The surface this nanobody covers is a patch of two helices and their neighboring loops on a monooxygenase from Hyphomicrobiales, where oily side chains lie beside charged ones. Every structure and every change in binding here comes from computation, with nothing measured.

The target: MTTLLQFDFAFDGPWGKDLEPACRELADDIAAQPGLIWKLWGENPVARRSSGVYLFETPEAAEAYIAKHTPRLAAFGVADPGLSRFTLNLPLSRATRAPL

The starting nanobody: QVQLQESGGGLVQAGGSLRLSCAASGTRFESRTTGWYRQAPGKERELVAGINPFGRTNYADSVKGRFTISRDNAKNTVYLQMNSLKPEDTAVYYCAVPSDVSVPFTEENLYWGQGTQVTVSS

The two are predicted to dock like this:
């Protein structure tokens, strides 16, 4: 089952292009994650929040990623991220032109 | 292939200051959490200060307010500014960086420098 995963957490920056060098190696590692279809990187500097939205081929791939990424976020100072898991509604997602 | 080179250690009187530097090749400090550890004779190695890729810092309680970690991404160098030094700060100081972005920042996953001796005399 295609799985939608979201990490959501408080974040004090950096933002935008100042974040990119800090996360370059992380992004490369995430791009190579088994079963990942894509990740969207979201940021809200006003609310001071950051989010990653992920599409995984299977719930097993998503769980393997959670096990890997949660300690990594803790090492970056994010010890208690919000985490949400969803089964993807494929027909509705396609109807709204999701990149599947 | 990762090489870390510490410098700036030495002998200093209590109340004095030293600045340690750690230059890296084979990795970029801007993308990895980096830390300074120290090991006094007969004691376990302890984390002294860390800086993550986002610029956030953390310190051991024993050095808060006296030590400052910083990073110069252009020079690929991390610094430890040590002020108000005390005899109990005497130790070998090591710079360390994770071997991979996919591993936790724990001692078993770190590349280490050779260390630089800091001796604080009373």
């Amino acid at each position: 089952m295609t799985t939608l995963l979201q990490f959501d957490f408080a974040f004090d920056g950096p933002w935008g292009k100042d974040l990119e060098p800090a996360c370059r190696e992380l992004a490369d590692d995430i791009a190579a994650q088994p079963g990942l279809i894509w990740k969207l990187w979201g940021e809200n500097p006003v609310a001071r929040r950051s989010s990653g939205v992920y599409l995984f081929e299977t719930p097993e791939a998503a769980e393997a990623y959670i096990a890997k990424h949660t300690p990594r976020l803790a090492a970056f100072g994010v010890a208690d991220p919000g985490l949400s898991r969803f089964t993807l509604n494929l027909p509705l997602s396609r109807a709204t032109r999701a990149p599947l | 292939q990762v090489q870390l080179q510490e410098s700036g250690g030495g002998l200093v009187q209590a109340g004095g200051s030293l600045r340690l530097s750690c230059a890296a090749s084979g990795t970029r400090f801007e993308s990895r959490t980096t830390g300074w550890y120290r090991q006094a004779p007969g004691k376990e190695r302890e984390l002294v200060a860390g800086i993550n890729p986002f610029g956030r810092t953390n310190y051991a309680d024993s050095v808060k307010g006296r030590f400052t970690i910083s990073r110069d991404n252009a020079k690929n160098t991390v610094y430890l500014q040590m002020n108000s030094l005390k005899p109990e700060d005497t130790a070998v100081y090591y710079c360390a960086v994770p071997s991979d972005v996919s591993v936790p920042f724990t001692e078993e996953n770190l590349y280490w420098g050779q260390g630089t001796q800091v001796t604080v005399s009373s």

Numbering runs sequentially along each chain, without an antibody scheme. Each mutant is built on the current lead, the best design so far, and compared with it. The first lead is the starting nanobody, which cannot be placed on the target with confidence.

Q: True or false: T33I with N52T is predicted to favor binding.

A: True, and this mutant becomes the current lead. A credible complex appears, with I33 in CDR1 resting on the target's A75 and F76. In CDR2, T52 lies against F76 and hydrogen bonds to its backbone. Both new side chains plausibly suit this nonpolar spot, though neither can take sole credit.

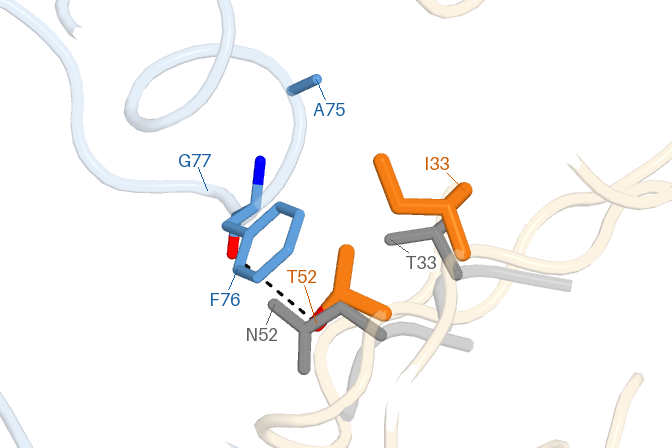
N52T and T33I by the target's A75, F76 and G77, with old side chains gray, new ones orange and target residues blue. These views use one predicted model apiece and draw its polar contacts as dashes; the text follows the consensus of the predictions, so the two can differ.

Q: Is R56F with F105M predicted to improve on the current lead?

A: No, it is roughly equal, so the lead stays. In CDR2, F56 still touches the target's G77 but cannot make arginine's hydrogen bond to that backbone, suggesting the bond is dispensable. Position 105 in CDR3 has no lasting contact either way.

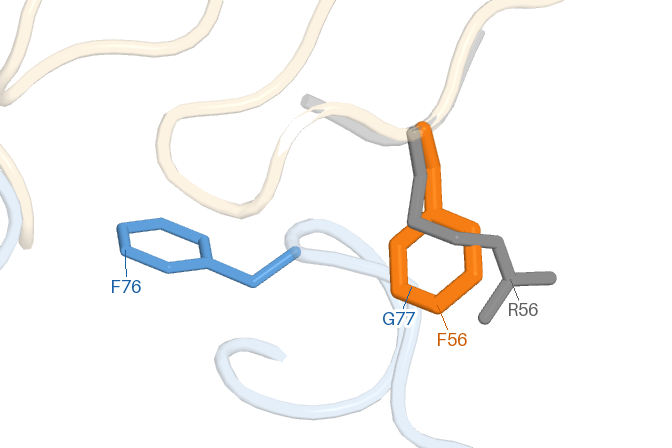
R56F beside the target's F76 and G77.

Q: Would S102T with F105Y disrupt binding in the model?

A: Yes, severely, and no reliable pose remains. The binder's S102 only grazes the target's D29, K68 and R72, while F105 has no regular partner. The edits add just a methyl and a hydroxyl, and these sparse contacts don't explain the collapse.

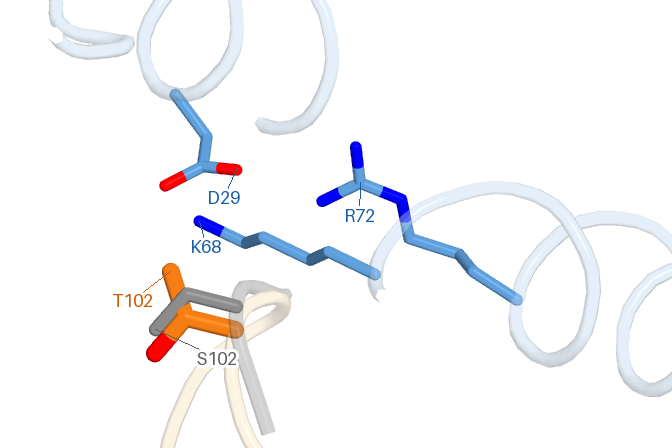
S102T near the target's D29, K68 and R72.

Q: True or false: F54W with S102Y is expected to favor binding.

A: False; predicted binding is far worse, with no trustworthy pose. In the lead, F54 of CDR2 nestles among the target's F11, P14, L19, A22, C23 and F76. Tryptophan may be too big for that hydrophobic pocket, but the bulky tyrosine at 102 could equally be responsible.

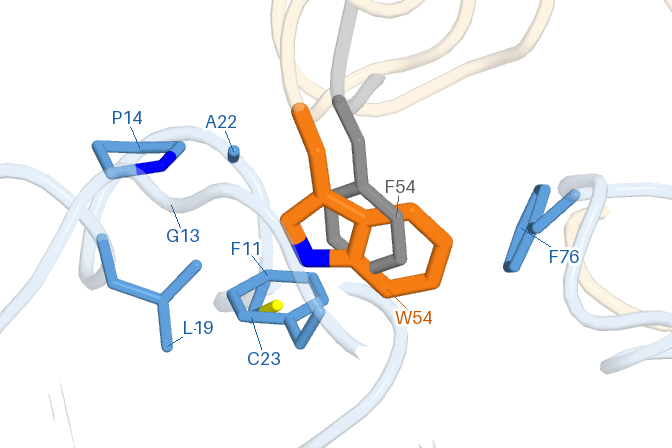
F54W among the target's F11, G13, P14, L19, A22, C23 and F76.

Q: Does P53L come out ahead of the current lead in the prediction?

A: No, they are about level, and the edit is set aside. Leucine in CDR2 covers the target's A22 and F76 just as proline does, so either nonpolar side chain seems to serve. The binder's E30 loses touch with the target's P21.

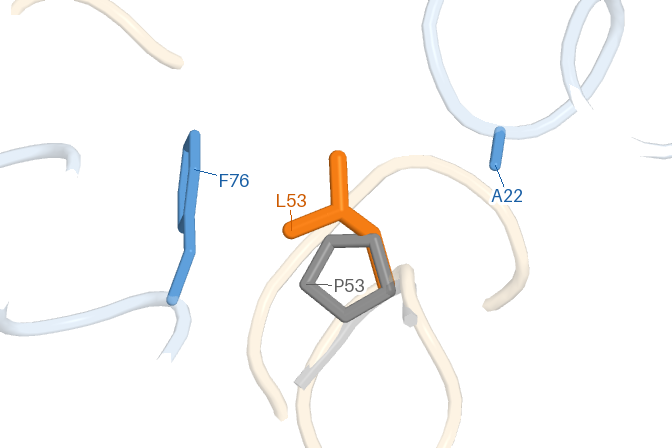
P53L against the target's A22 and F76.

Q: Is P98Q predicted to disrupt binding?

A: No, it enhances it and joins the lead. Proline at this CDR3 position has no consistent contact, and glutamine only brushes the target's F76. Meanwhile, the binder's V101 loses a backbone hydrogen bond to the target's R72, and the binder's D100 moves near the like-charged D29. None of that explains the gain, though removing proline may let the loop settle differently.

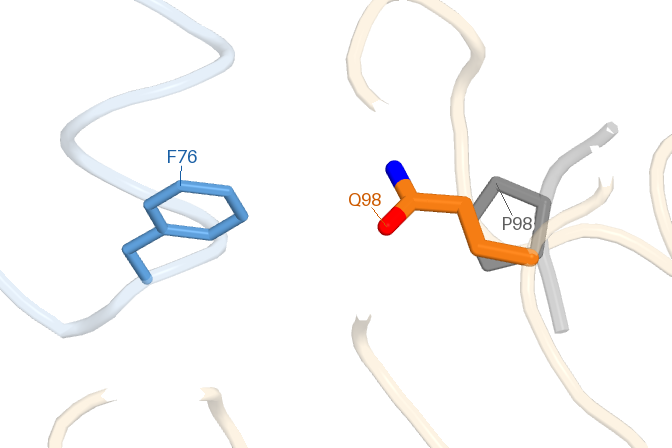
P98Q near the target's F76.

Q: True or false: S102D would favor binding in the model.

A: False; it disfavors binding. Where serine makes only glancing contact, aspartate lies against the target's K68 and forms a salt bridge with it. It also sits close to the target's D29, and that repulsion may outweigh the bridge.

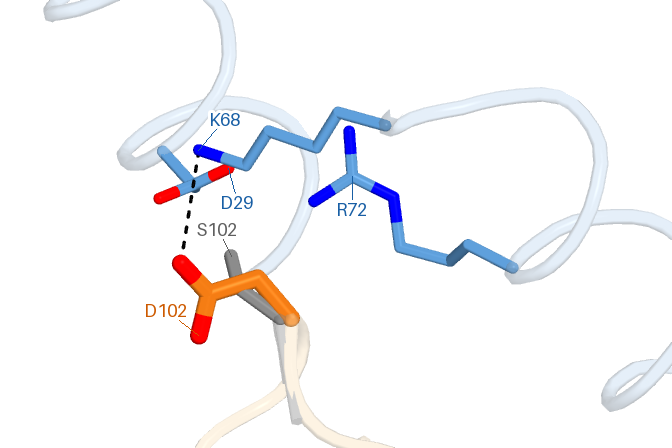
S102D beside the target's D29, K68 and R72.

Q: Is P53R a predicted improvement on the current lead?

A: No, it is a large step backward, and the nanobody can no longer be placed confidently. Proline sits on the target's A22 and F76, a greasy surface that probably has little to offer a long, charged arginine.

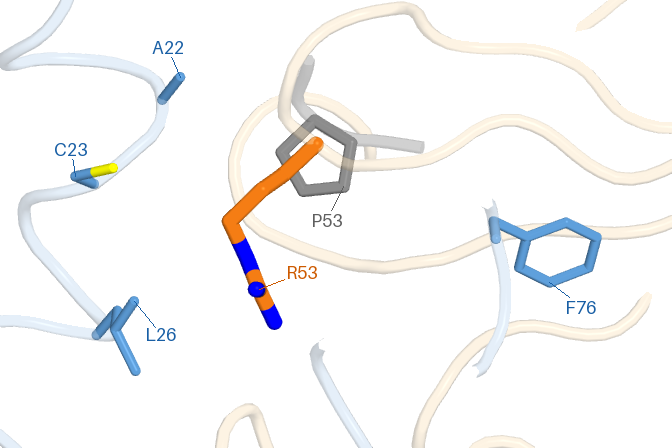
P53R with the target's A22, C23, L26 and F76.

Q: Would R32T with P53L be expected to disrupt binding?

A: Yes, badly, leaving no dependable pose. In the lead, R32 of CDR1 lies along the target's E25 and forms a salt bridge that short, neutral threonine cannot make. Since P53L alone was harmless on an earlier lead, suspicion falls on position 32.

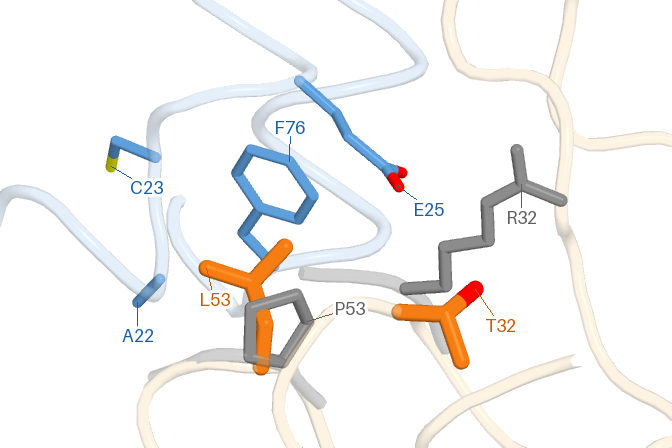
P53L and R32T with the target's A22, C23, E25 and F76.

Q: True or false: R32K with P53L is predicted to favor binding.

A: True, and both edits enter the lead. K32 keeps the salt bridge to the target's E25, and L53 touches F76, though here not A22. The binder's V101 trades contact with D29 for F76, and T52 loses its hydrogen bond. This mutant differs from the previous one only at 32, which argues for a positive charge there. Which edit lifts it above the lead is unresolved.

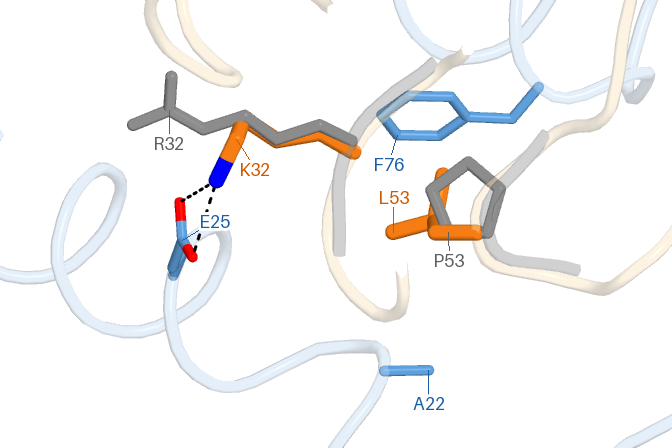
P53L and R32K with the target's A22, E25 and F76.

Q: Does F105P improve on the current lead's computed binding?

A: Yes, and it is carried forward. Phenylalanine has no stable contact, and proline merely skims the target's A75. Its neighbor P104, however, now rests on the target's P71, while V101 leaves L26 and F76. Proline restricts the backbone, so the benefit may come from shaping CDR3.

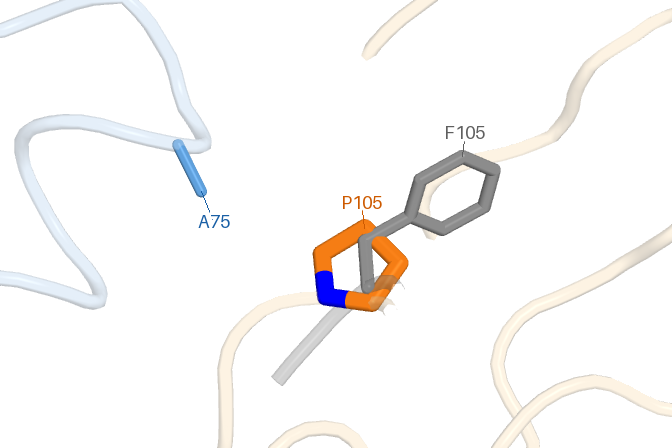
F105P near the target's A75.

Q: Is S31T with L110V predicted to disrupt binding?

A: No, binding looks undisturbed, and the lead is unchanged. Threonine in CDR1 retains a hydroxyl and, like serine, hydrogen bonds to the target's E25 while lying against it. Neither leucine nor valine at 110 in CDR3 engages the target steadily.

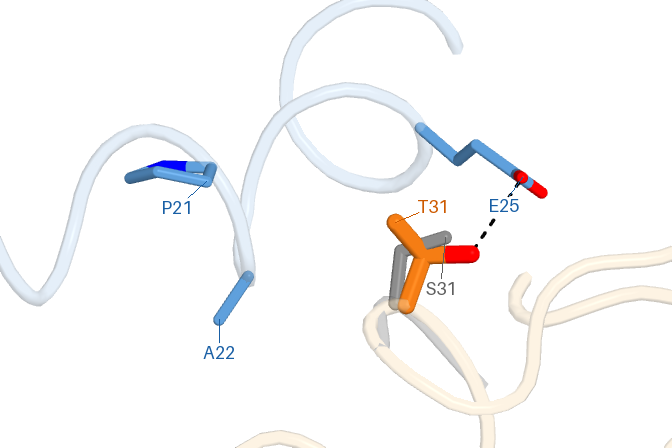
S31T by the target's P21, A22 and E25.

Q: True or false: K32R with R56I would favor binding in the prediction.

A: False; binding is about the same, and neither edit is kept. Arginine at 32 preserves the salt bridge to the target's E25. I56 leans on the target's G77 in place of a hydrogen bond, and the binder's T52 regains its bond to F76. Either positive residue seems acceptable at 32, and 56 again looks tolerant.

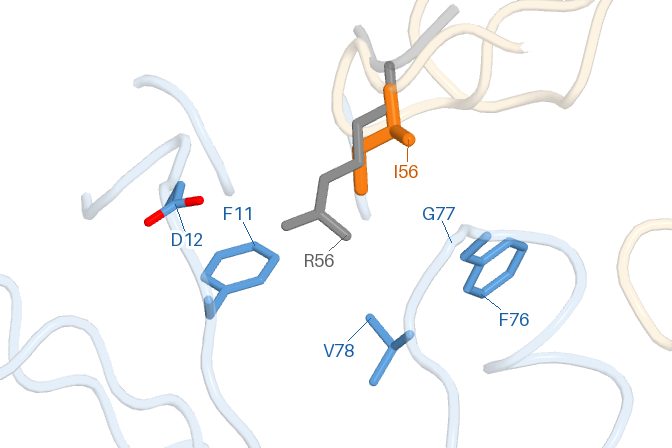
R56I with the target's F11, D12, F76, G77 and V78.

Q: Is S31N with T52V expected to beat the current lead?

A: No, it is a step backward. N31 touches the target's A22 and E25 but lacks serine's hydrogen bond to E25, while V52 meets F76 as threonine does. The binder's K32 also loses its close fit against E25, and F54 slips off P14. A weaker hold on E25 is a plausible cause, but the edits aren't separated.

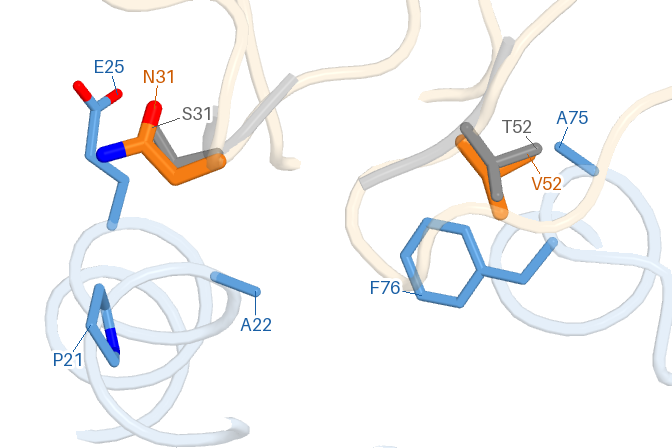
S31N and T52V with the target's P21, A22, E25, A75 and F76.

Q: Would V101S disrupt the modelled binding?

A: Yes, it weakens it. Valine in CDR3 presses against the target's E25, whereas serine hydrogen bonds to it, and neighboring S102 settles onto the target's D29. E25 already has polar partners in CDR1, so nonpolar cover may be worth more than another hydrogen bond.

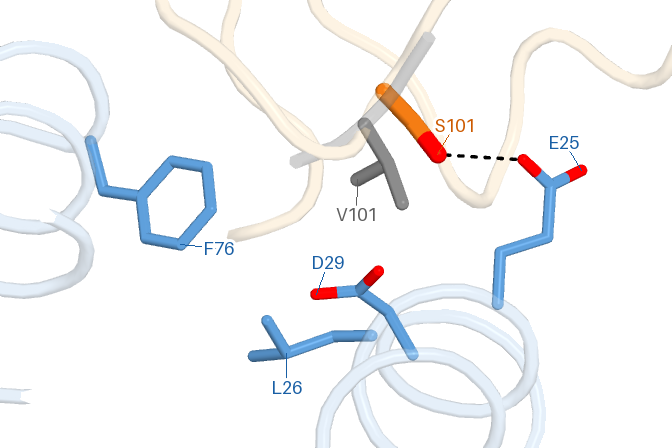
V101S with the target's E25, L26, D29 and F76.

Q: True or false: T52Y with F54L is predicted to favor binding.

A: False; it strongly disfavors it, and no convincing pose survives. In the lead, T52 touches the target's F76, and F54 fills the pocket of F11, P14, L19, C23 and F76. Tyrosine could crowd the first site, leucine could underfill the second, or both.

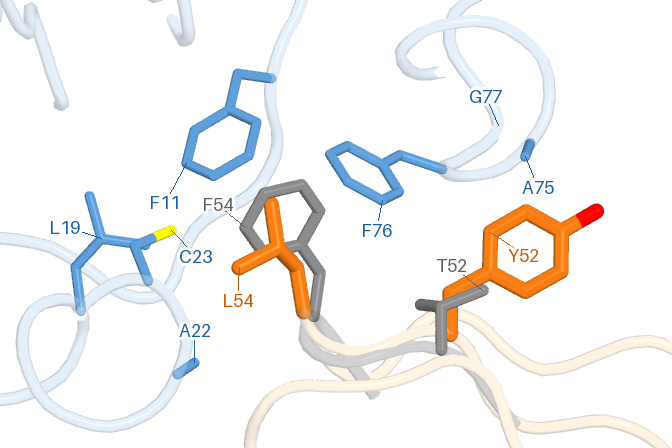
F54L and T52Y with the target's F11, L19, A22, C23, A75, F76 and G77.

Q: Does S102R improve on the current lead in the model?

A: No, it is far worse. Arginine turns serine's light touch into a salt bridge with the target's D29, but the binder's P104 comes off P71 and K32 fits less closely against E25. The target's K68 and R72 may repel it. With aspartate also losing, this mixed-charge patch seems to suit neither charge.

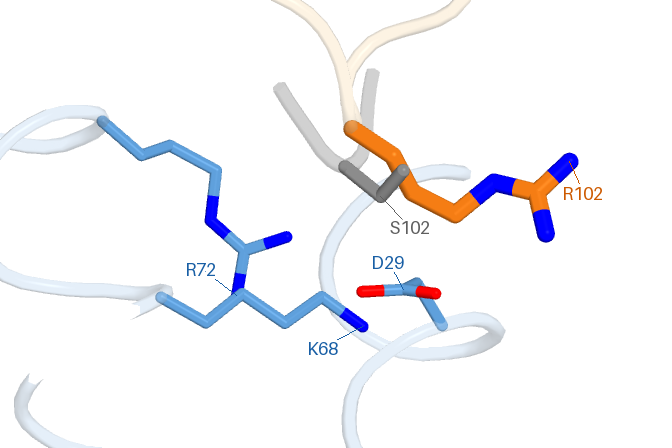
S102R beside the target's D29, K68 and R72.

The best design overall carries R32K, T33I, N52T, P53L, P98Q and F105P. Its predicted binding is far better than the start's, and its interface is modelled with confidence.

Its sequence: QVQLQESGGGLVQAGGSLRLSCAASGTRFESKITGWYRQAPGKERELVAGITLFGRTNYADSVKGRFTISRDNAKNTVYLQMNSLKPEDTAVYYCAVQSDVSVPPTEENLYWGQGTQVTVSS

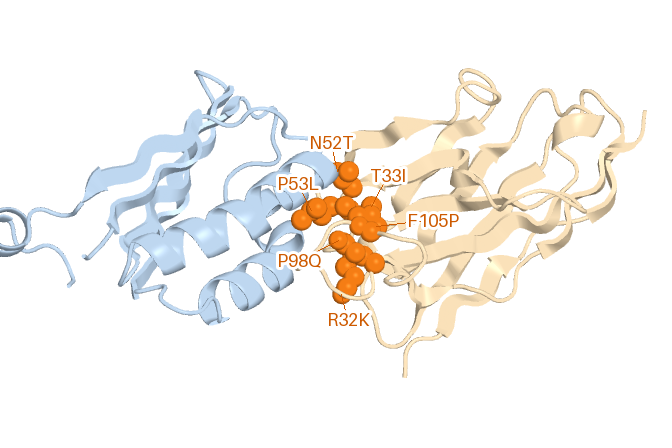
The whole final complex, with the target pale blue, the binder pale orange and side chains that differ from the start as orange spheres.

The predictions favor a binder that surrounds the target's F76 with modestly sized side chains, here I33, T52 and leucine or proline at 53, and puts F54 in the adjoining hydrophobic pocket. Both replacements for F54 fare badly, though each comes with a second edit. At the target's E25, they favor lysine or arginine at binder position 32, a small hydroxyl side chain at 31 and nonpolar valine at 101. In CDR3, Q98 and P105 are preferred, perhaps for loop shape, with P104 resting on the target's P71. Positions 56 and 110 appear forgiving.

The predictions argue against arginine at 53, threonine at 32, serine at 101 and either charge at 102. Serine remains the best residue tried at 102, even when a replacement gains a salt bridge.